Mutations in a helical minibinder against Ruminococcus PqqD

The starting design is a 92-residue minibinder that lays its second and third helices across strands and adjoining loops of coenzyme PQQ synthesis protein D (PqqD) from Ruminococcus. All structures and changes in binding described here come from computation, not experiment.

Target sequence: MKLDPRFLTHETKGEHYMISTSNTSFKGIVKNNETAAFIIECLKSDITESAVVDKLLAEYKDADRKTVERDVTNTISKLRSIGAINE

Starting binder sequence: SMVERLRRRARELRAILAKVEPTRAEERFTLALLNQADYLLNEAARLQREGRPSGIARIANNFATVKTWLSVATSTLEEVRERVRRRALGLN

The two are predicted to dock like this:
């Protein structure tokens, strides 16, 4: 799976944003927390959900695996709901 | 009107974008923000002309959203100007 390239990300003043270009069905801006932003960066290359989990656990060594798995699943589900994921 | 004020601000930000040296990614991101802001302002203007009570909340939400997006565009362009300034002064 991979982030659809029509979705653009940017960070400014410590806030993480994602917006679609005008040729998608999604109209809006997403404000992502640090964890969601990390997951989205992983998704800029073709990657599996389990590999995203592994990358998060490597970055956040105190994180609980079940919590990370839930956060990854929820973030990907949200991205799918707005059409941001290419399978 | 609020539509006219926000449209004027969006035009100002487009003019700044044309004058600064953004990266390709910064330019694409900022243009996407401004294009969607224009879309929401056009929707708000249409709902205002229709005058239906059911449109009042959506008009208000569109104005709040556009204000936030124009603020994000402002912050992005300020960061571009500061980077260009640092480069001109040899502070890279």
């Amino acid at each position: 799976m991979k982030l659809d390239p029509r979705f653009l990300t940017h960070e400014t003043k410590g806030e993480h944003y994602m917006i679609s270009t005008s040729n998608t069905s999604f109209k809006g801006i997403v404000k992502n927390n640090e964890t969601a932003a990390f997951i989205i960066e992983c998704l800029k290359s073709d990657i599996t959900e389990s590999a995203v989990v592994d990358k998060l656990l490597a970055e956040y060594k105190d994180a609980d695996r079940k919590t990370v798995e839930r956060d990854v699943t929820n973030t990907i589900s949200k991205l799918r709901s707005i059409g941001a994921i290419n399978e | 009107s609020m539509v006219e004020r926000l449209r004027r601000r969006a035009r100002e930000l487009r003019a700044i974008l044309a004058k600064v040296e953004p990266t390709r990614a910064e330019e694409r991101f900022t243009l996407a923000l401004l294009n969607q802001a224009d879309y929401l302002l056009n929707e708000a203007a249409r709902l205002q002309r229709e005058g239906r009570p059911s449109g009042i909340a959506r008009i208000a939400n569109n104005f709040a959203t556009v204000k936030t997006w124009l603020s994000v565009a402002t912050s992005t362009l300020e960061e571009v100007r500061e980077r260009v300034r640092r480069r001109a002064l040899g502070l890279n």

From helix 2, binder Phe29 rests against target His10, Tyr17 and Ile19, flanked by binder Arg28 and Leu33, while binder Gln36 hydrogen-bonds to the target backbone. Helix 3 contributes Trp69, Val72, Ser75, Thr76 and Glu79. Each candidate is made from the template, the best design so far, and compared with it.

The first candidate carries T76Y, replacing a threonine that touches and hydrogen-bonds to target His10. Predicted affinity is lower, and no reliable binding pose emerges. The tyrosine ring may be too large here.

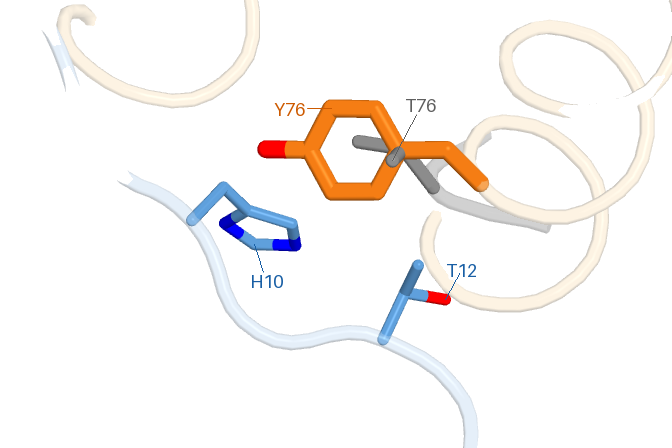
T76Y is shown with the old side chain in gray, the new one in orange, and target His10 and Thr12 in blue. Here and below, any dashes link polar atoms that lie close in one sampled model; a bond that most other predictions lack is treated as absent in the text.

A25G removes a helix 2 methyl group that has no steady target contact. Predicted affinity is about the same, so the template stays. Glycine makes no steady contact either.

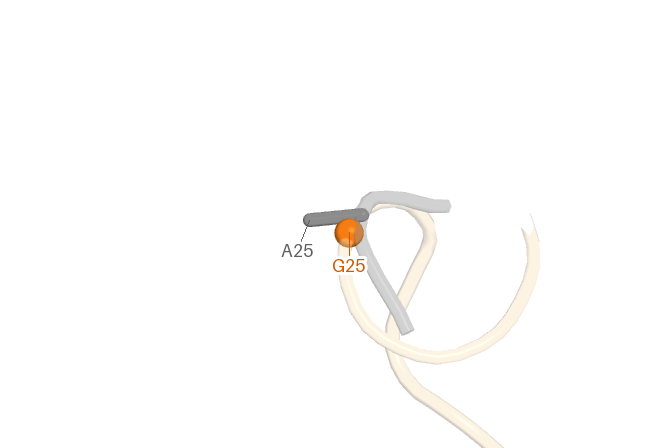
A25G is shown with no target residue close enough to draw.

F29Y adds a hydroxyl to the ring lying against target His10, Tyr17 and Ile19. The result is a predicted loss. The binder cannot be placed with confidence, perhaps because this largely nonpolar patch accommodates the hydroxyl poorly.

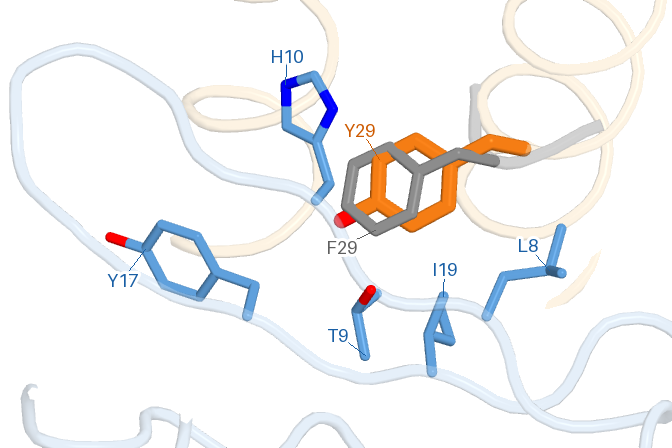
F29Y is shown with target His10, Tyr17 and Ile19.

The next candidate combines R28E, F29Y and E79M. Besides the Phe29 patch, this affects the arginine's contact with target Leu8 and the glutamate's hydrogen bonds to target Thr12 and the Lys13 backbone. It is far inferior by the score and lacks a dependable pose. Since F29Y alone costs less, the other mutations probably add to the damage.

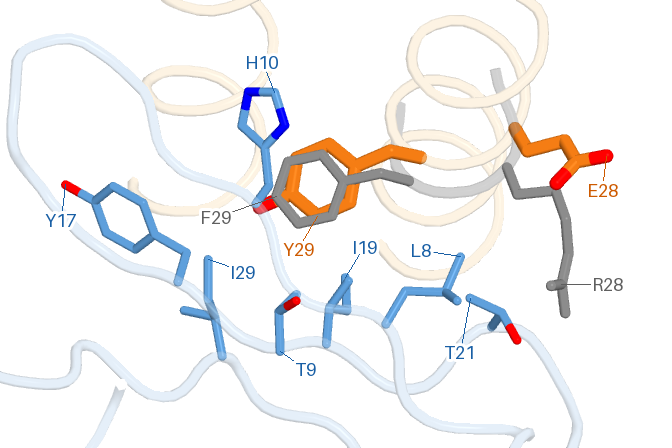
F29Y and R28E appear with target Leu8, His10, Tyr17 and Ile19.

A32T, Q36M and T76H come together. Binder Ala32 grazes target Leu8, Ile19 and Ser20, Gln36 bonds to the backbone of target Ser20 and Gly28, and Thr76 bonds to target His10. A large predicted loss follows. No pose is reliable, and no single mutation can be blamed.

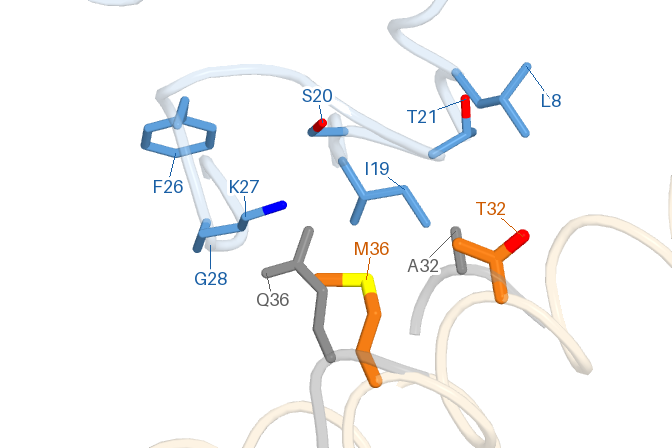
Q36M and A32T appear with target Leu8, Ile19, Ser20 and Gly28.

Q36M is next paired with V72Y and T76Q, changing the same two hydrogen-bonding residues and a valine that touches target Tyr17. Predicted affinity is essentially unchanged, and the template is kept. Met36 loses the backbone bonds but lies against target Ile19, Lys27 and Gly28. Tyr72 touches target Tyr17 and Ile29, and Gln76 bonds to target His10. New packing may offset the lost bonds, which include that from binder Glu79 to target Lys13.

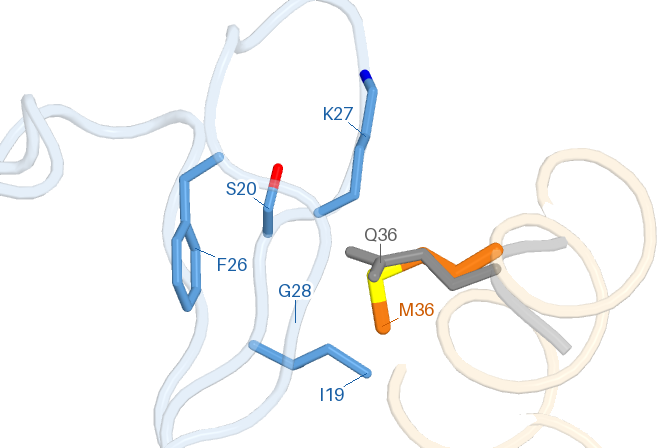
Q36M is shown with target Ile19, Ser20, Lys27 and Gly28.

F29V puts a small branched side chain in place of the ring on target His10, Tyr17 and Ile19. The candidate is comparable by the score and is not adopted. Valine touches target Leu8, His10 and Ile19, suggesting that nonpolar character matters more here than aromaticity.

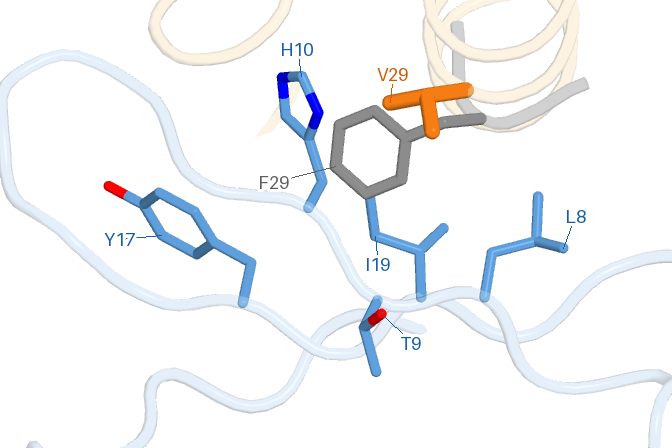
F29V is shown with target Leu8, His10, Tyr17 and Ile19.

V84E places a charge at a helix 3 position with no steady target contact. There is no clear predicted gain or loss, and valine stays. The glutamate also remains outside the interface.

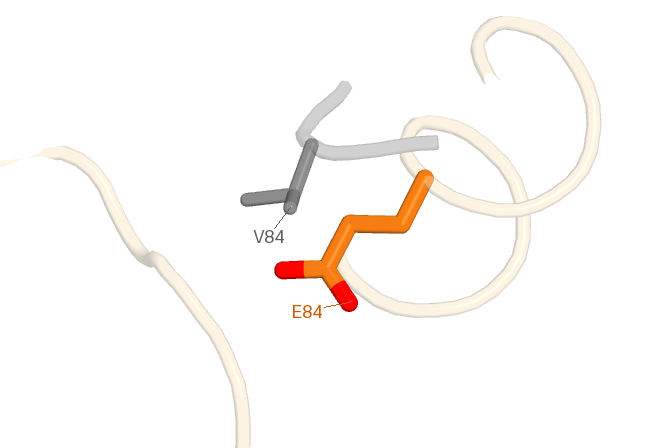
V84E appears with no target residue near enough to draw.

T76I exchanges the threonine bonded to target His10 for a nonpolar side chain with similar branching. Predicted affinity is higher, and this candidate becomes the template. Ile76 gives up the hydrogen bond but lies against target His10 and Thr12. Binder Glu26, Phe29 and Val72 gain contacts with target His10, Met18 and Ile29, respectively. Compact nonpolar packing seems to be worth more here than the bond.

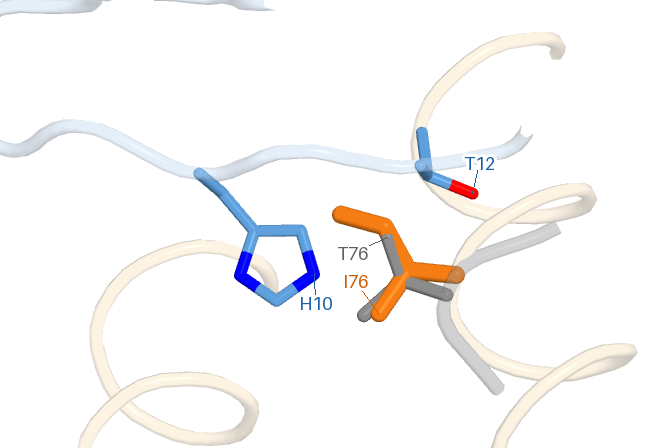
T76I is shown with target His10 and Thr12.

E79K reverses the charge of the residue bonded to target Thr12 and the Lys13 backbone. The candidate is inferior by the score. Lysine only brushes target His10 and Glu11, and several other contacts disappear. The likely reason is that lysine cannot accept hydrogen bonds as the carboxylate does.

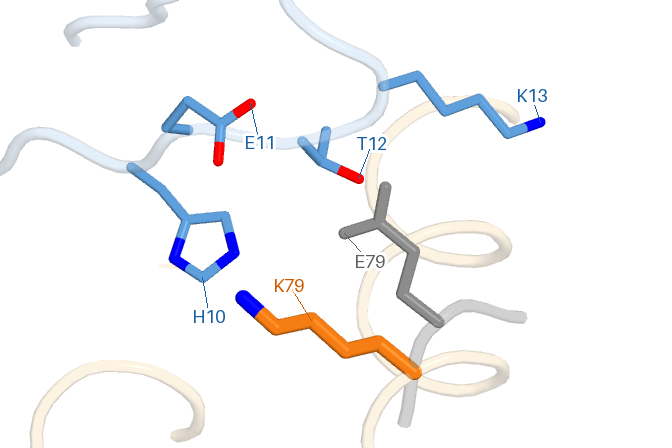
E79K is shown with target His10, Glu11, Thr12 and Lys13.

F29L and L33F are then tried with E79K. In this template Phe29 spans target Leu8 to His10 and Tyr17 to Ile19, Leu33 touches target Ile19, and Glu79 retains its bonds. Predicted affinity is lower. The binder shifts, with Leu29 touching only target Leu8 and His10, and Phe33 covering target His10, Tyr17, Ile19 and Ile29. Lys79 has no steady partner, and binder Gln36 loses its bonds to target Ser20. The new packing apparently does not make up for the missing bonds.

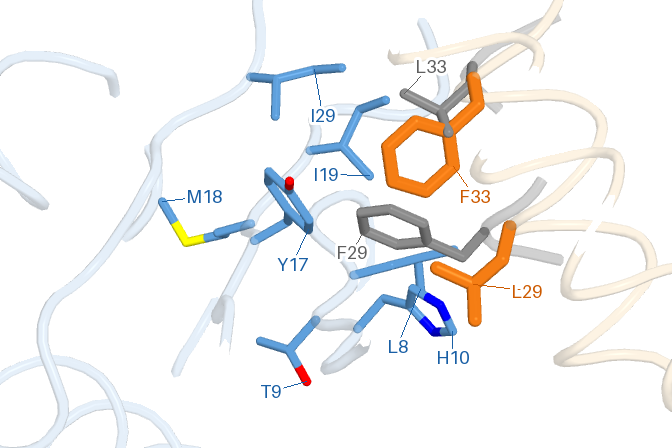
F29L and L33F appear with target Leu8, His10, Tyr17, Ile19 and Ile29.

Another candidate carries A15R, P22A and W69M. Binder Ala15 in helix 1 and Pro22 in a loop have no steady target contact, whereas Trp69 lies on target Lys27, Gly28 and Ile29. The predicted gain is large, and all three mutations join T76I in the template. Met69 still touches target Gly28 and Ile29, binder Gln36 and Tyr39 now reach target Lys27, and binder Thr68 meets target Ile29. A slimmer, flexible side chain may let both helices settle against this loop. Arg15 and Ala22 stay off the target but could affect the binder's fold, so the credit cannot be assigned.

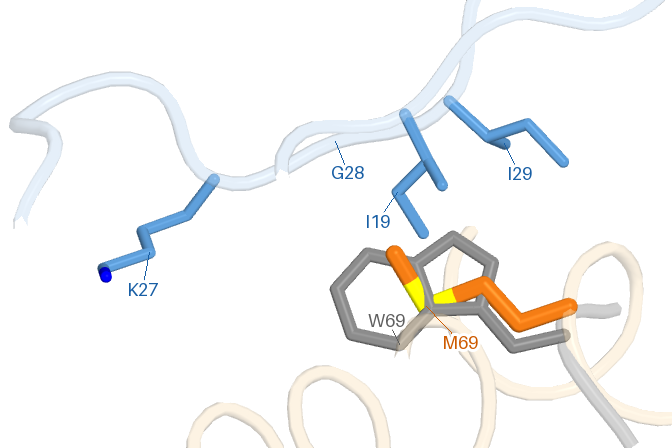
W69M is shown with target Ile19, Lys27, Gly28 and Ile29.

E26L, A32E and E79A alter two helix 2 residues that only skim the target, around its His10 and Leu8 respectively, and the glutamate bonded to target Thr12 and Lys13. Predicted affinity is much lower. Leu26 now rests on target His10 and Glu32 on target Leu8 and Thr21, but Ala79 hardly reaches target Thr12. Losing the carboxylate's bonds and crowding a charge against a leucine could both contribute.

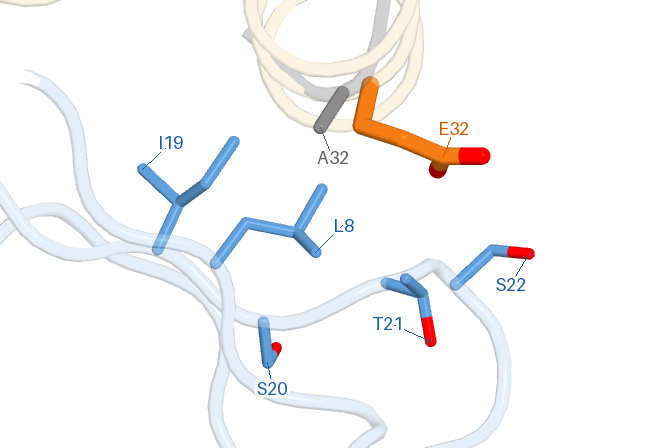
A32E is shown with target Leu8, Ile19, Ser20 and Thr21.

K19R, E43D and V84E change one residue in each binder helix, none in steady contact with the target. The candidate is about level by the score and is not carried forward. The new side chains also stay off the interface, which probably explains the result.

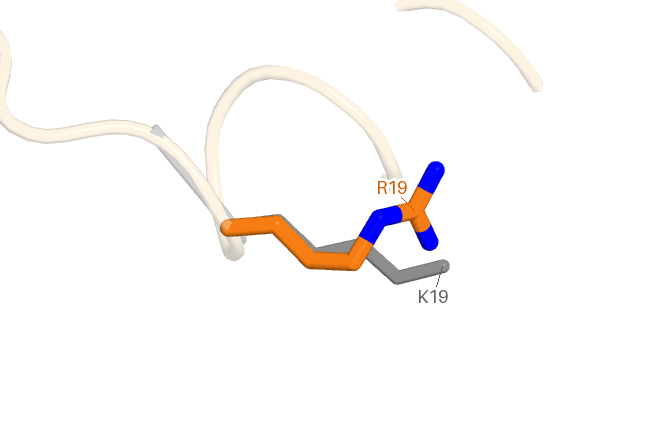
K19R is shown with no target residue within drawing range.

R28T shortens the side chain that leans on target Leu8. Predicted affinity hardly moves, and arginine is retained. Threonine makes only glancing contact with that leucine, so this interaction appears dispensable.

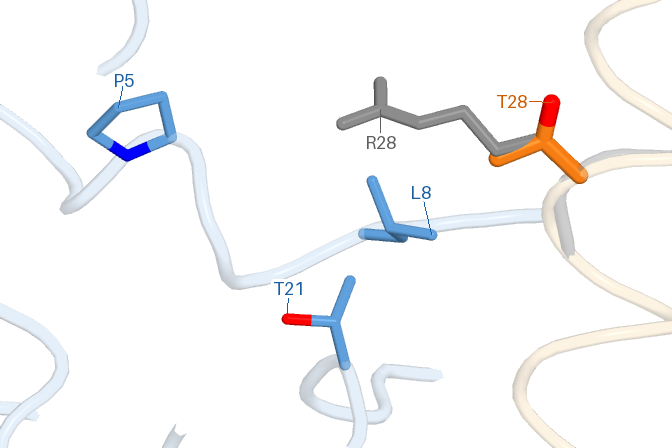
R28T is shown with target Pro5, Leu8 and Thr21.

F29E substitutes a carboxylate for the ring spanning the target strands around His10 and Ile19. It produces a large predicted loss. Glu29 hydrogen-bonds to target His10, but the broad packing is gone. One polar bond seems a poor return for placing a charge on a largely nonpolar surface.

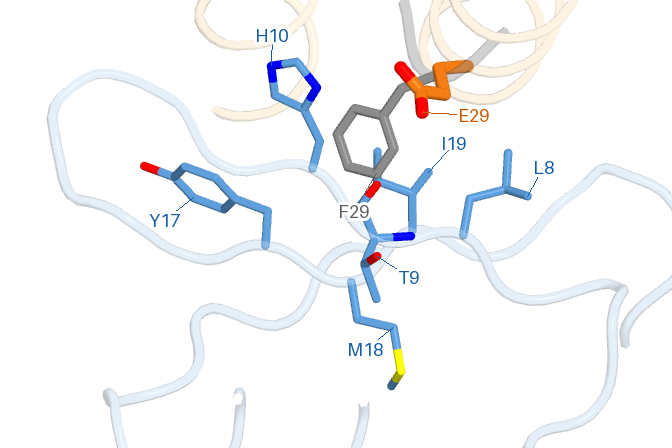
F29E is shown with target Leu8, His10, Tyr17 and Ile19.

F29Y, Q36W and V72W enlarge that same ring, the glutamine bonded to target Ser20 and Gly28, and the valine on target Tyr17 and Ile29. By the score, the candidate is far inferior. No trustworthy pose is found. F29Y was already unfavorable alone, and the tryptophans may add crowding.

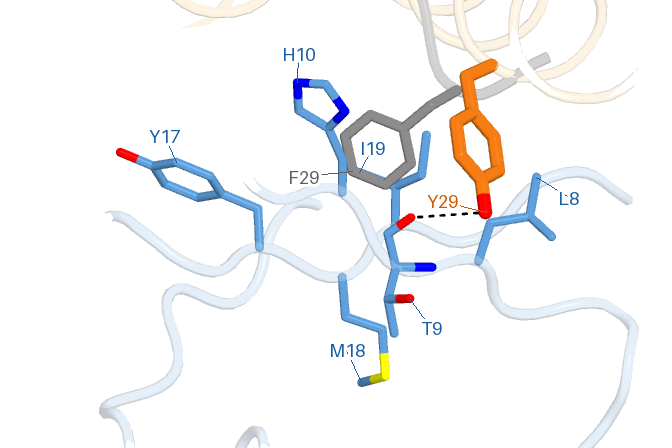
F29Y appears with target Leu8, His10, Tyr17, Met18 and Ile19.

The best design overall carries A15R, P22A, W69M and T76I. Its predicted affinity is much higher than that of the starting design, and its interface is modelled with confidence.

Final binder sequence: SMVERLRRRARELRRILAKVEATRAEERFTLALLNQADYLLNEAARLQREGRPSGIARIANNFATVKTMLSVATSILEEVRERVRRRALGLN

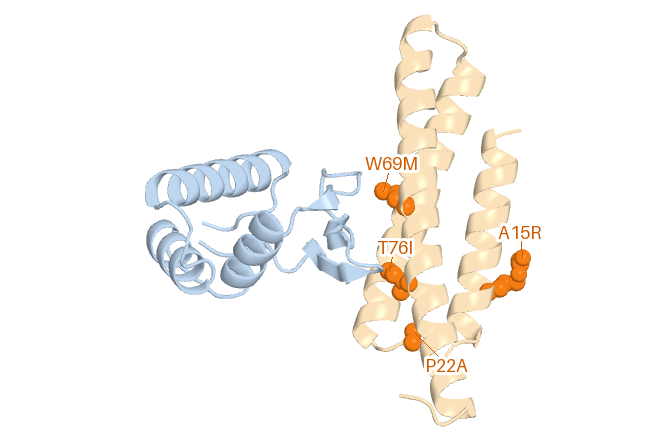
The final complex is shown with the target in pale blue, the binder in pale orange, and side chains that differ from the start as orange spheres.

The predictions favor a binder that covers the target's strands with nonpolar side chains and makes hydrogen bonds on either side. Binder position 29 needs a hydrophobic residue over target His10 and Ile19, supported by binder Leu33. Phenylalanine serves and valine is tolerated, but tyrosine and glutamate are disfavored. At position 76, isoleucine is preferred to threonine, and both to tyrosine. On one side, binder Glu79 bonds to target Thr12 and Lys13, and every candidate lacking it shows a predicted loss. Beside it, binder Glu78 forms a salt bridge with target Lys13.

On the other side, binder Gln36 bonds to target Ser20 and Gly28, although methionine is tolerated there in one combination. Binder Tyr39, Thr68, Met69 and Val72 cover the target loop from Lys27 to Ile29, with Met69 tested only alongside Arg15 and Ala22. The predictions argue against adding polarity at position 29, placing a bulky ring at position 76, or removing the carboxylate at position 79.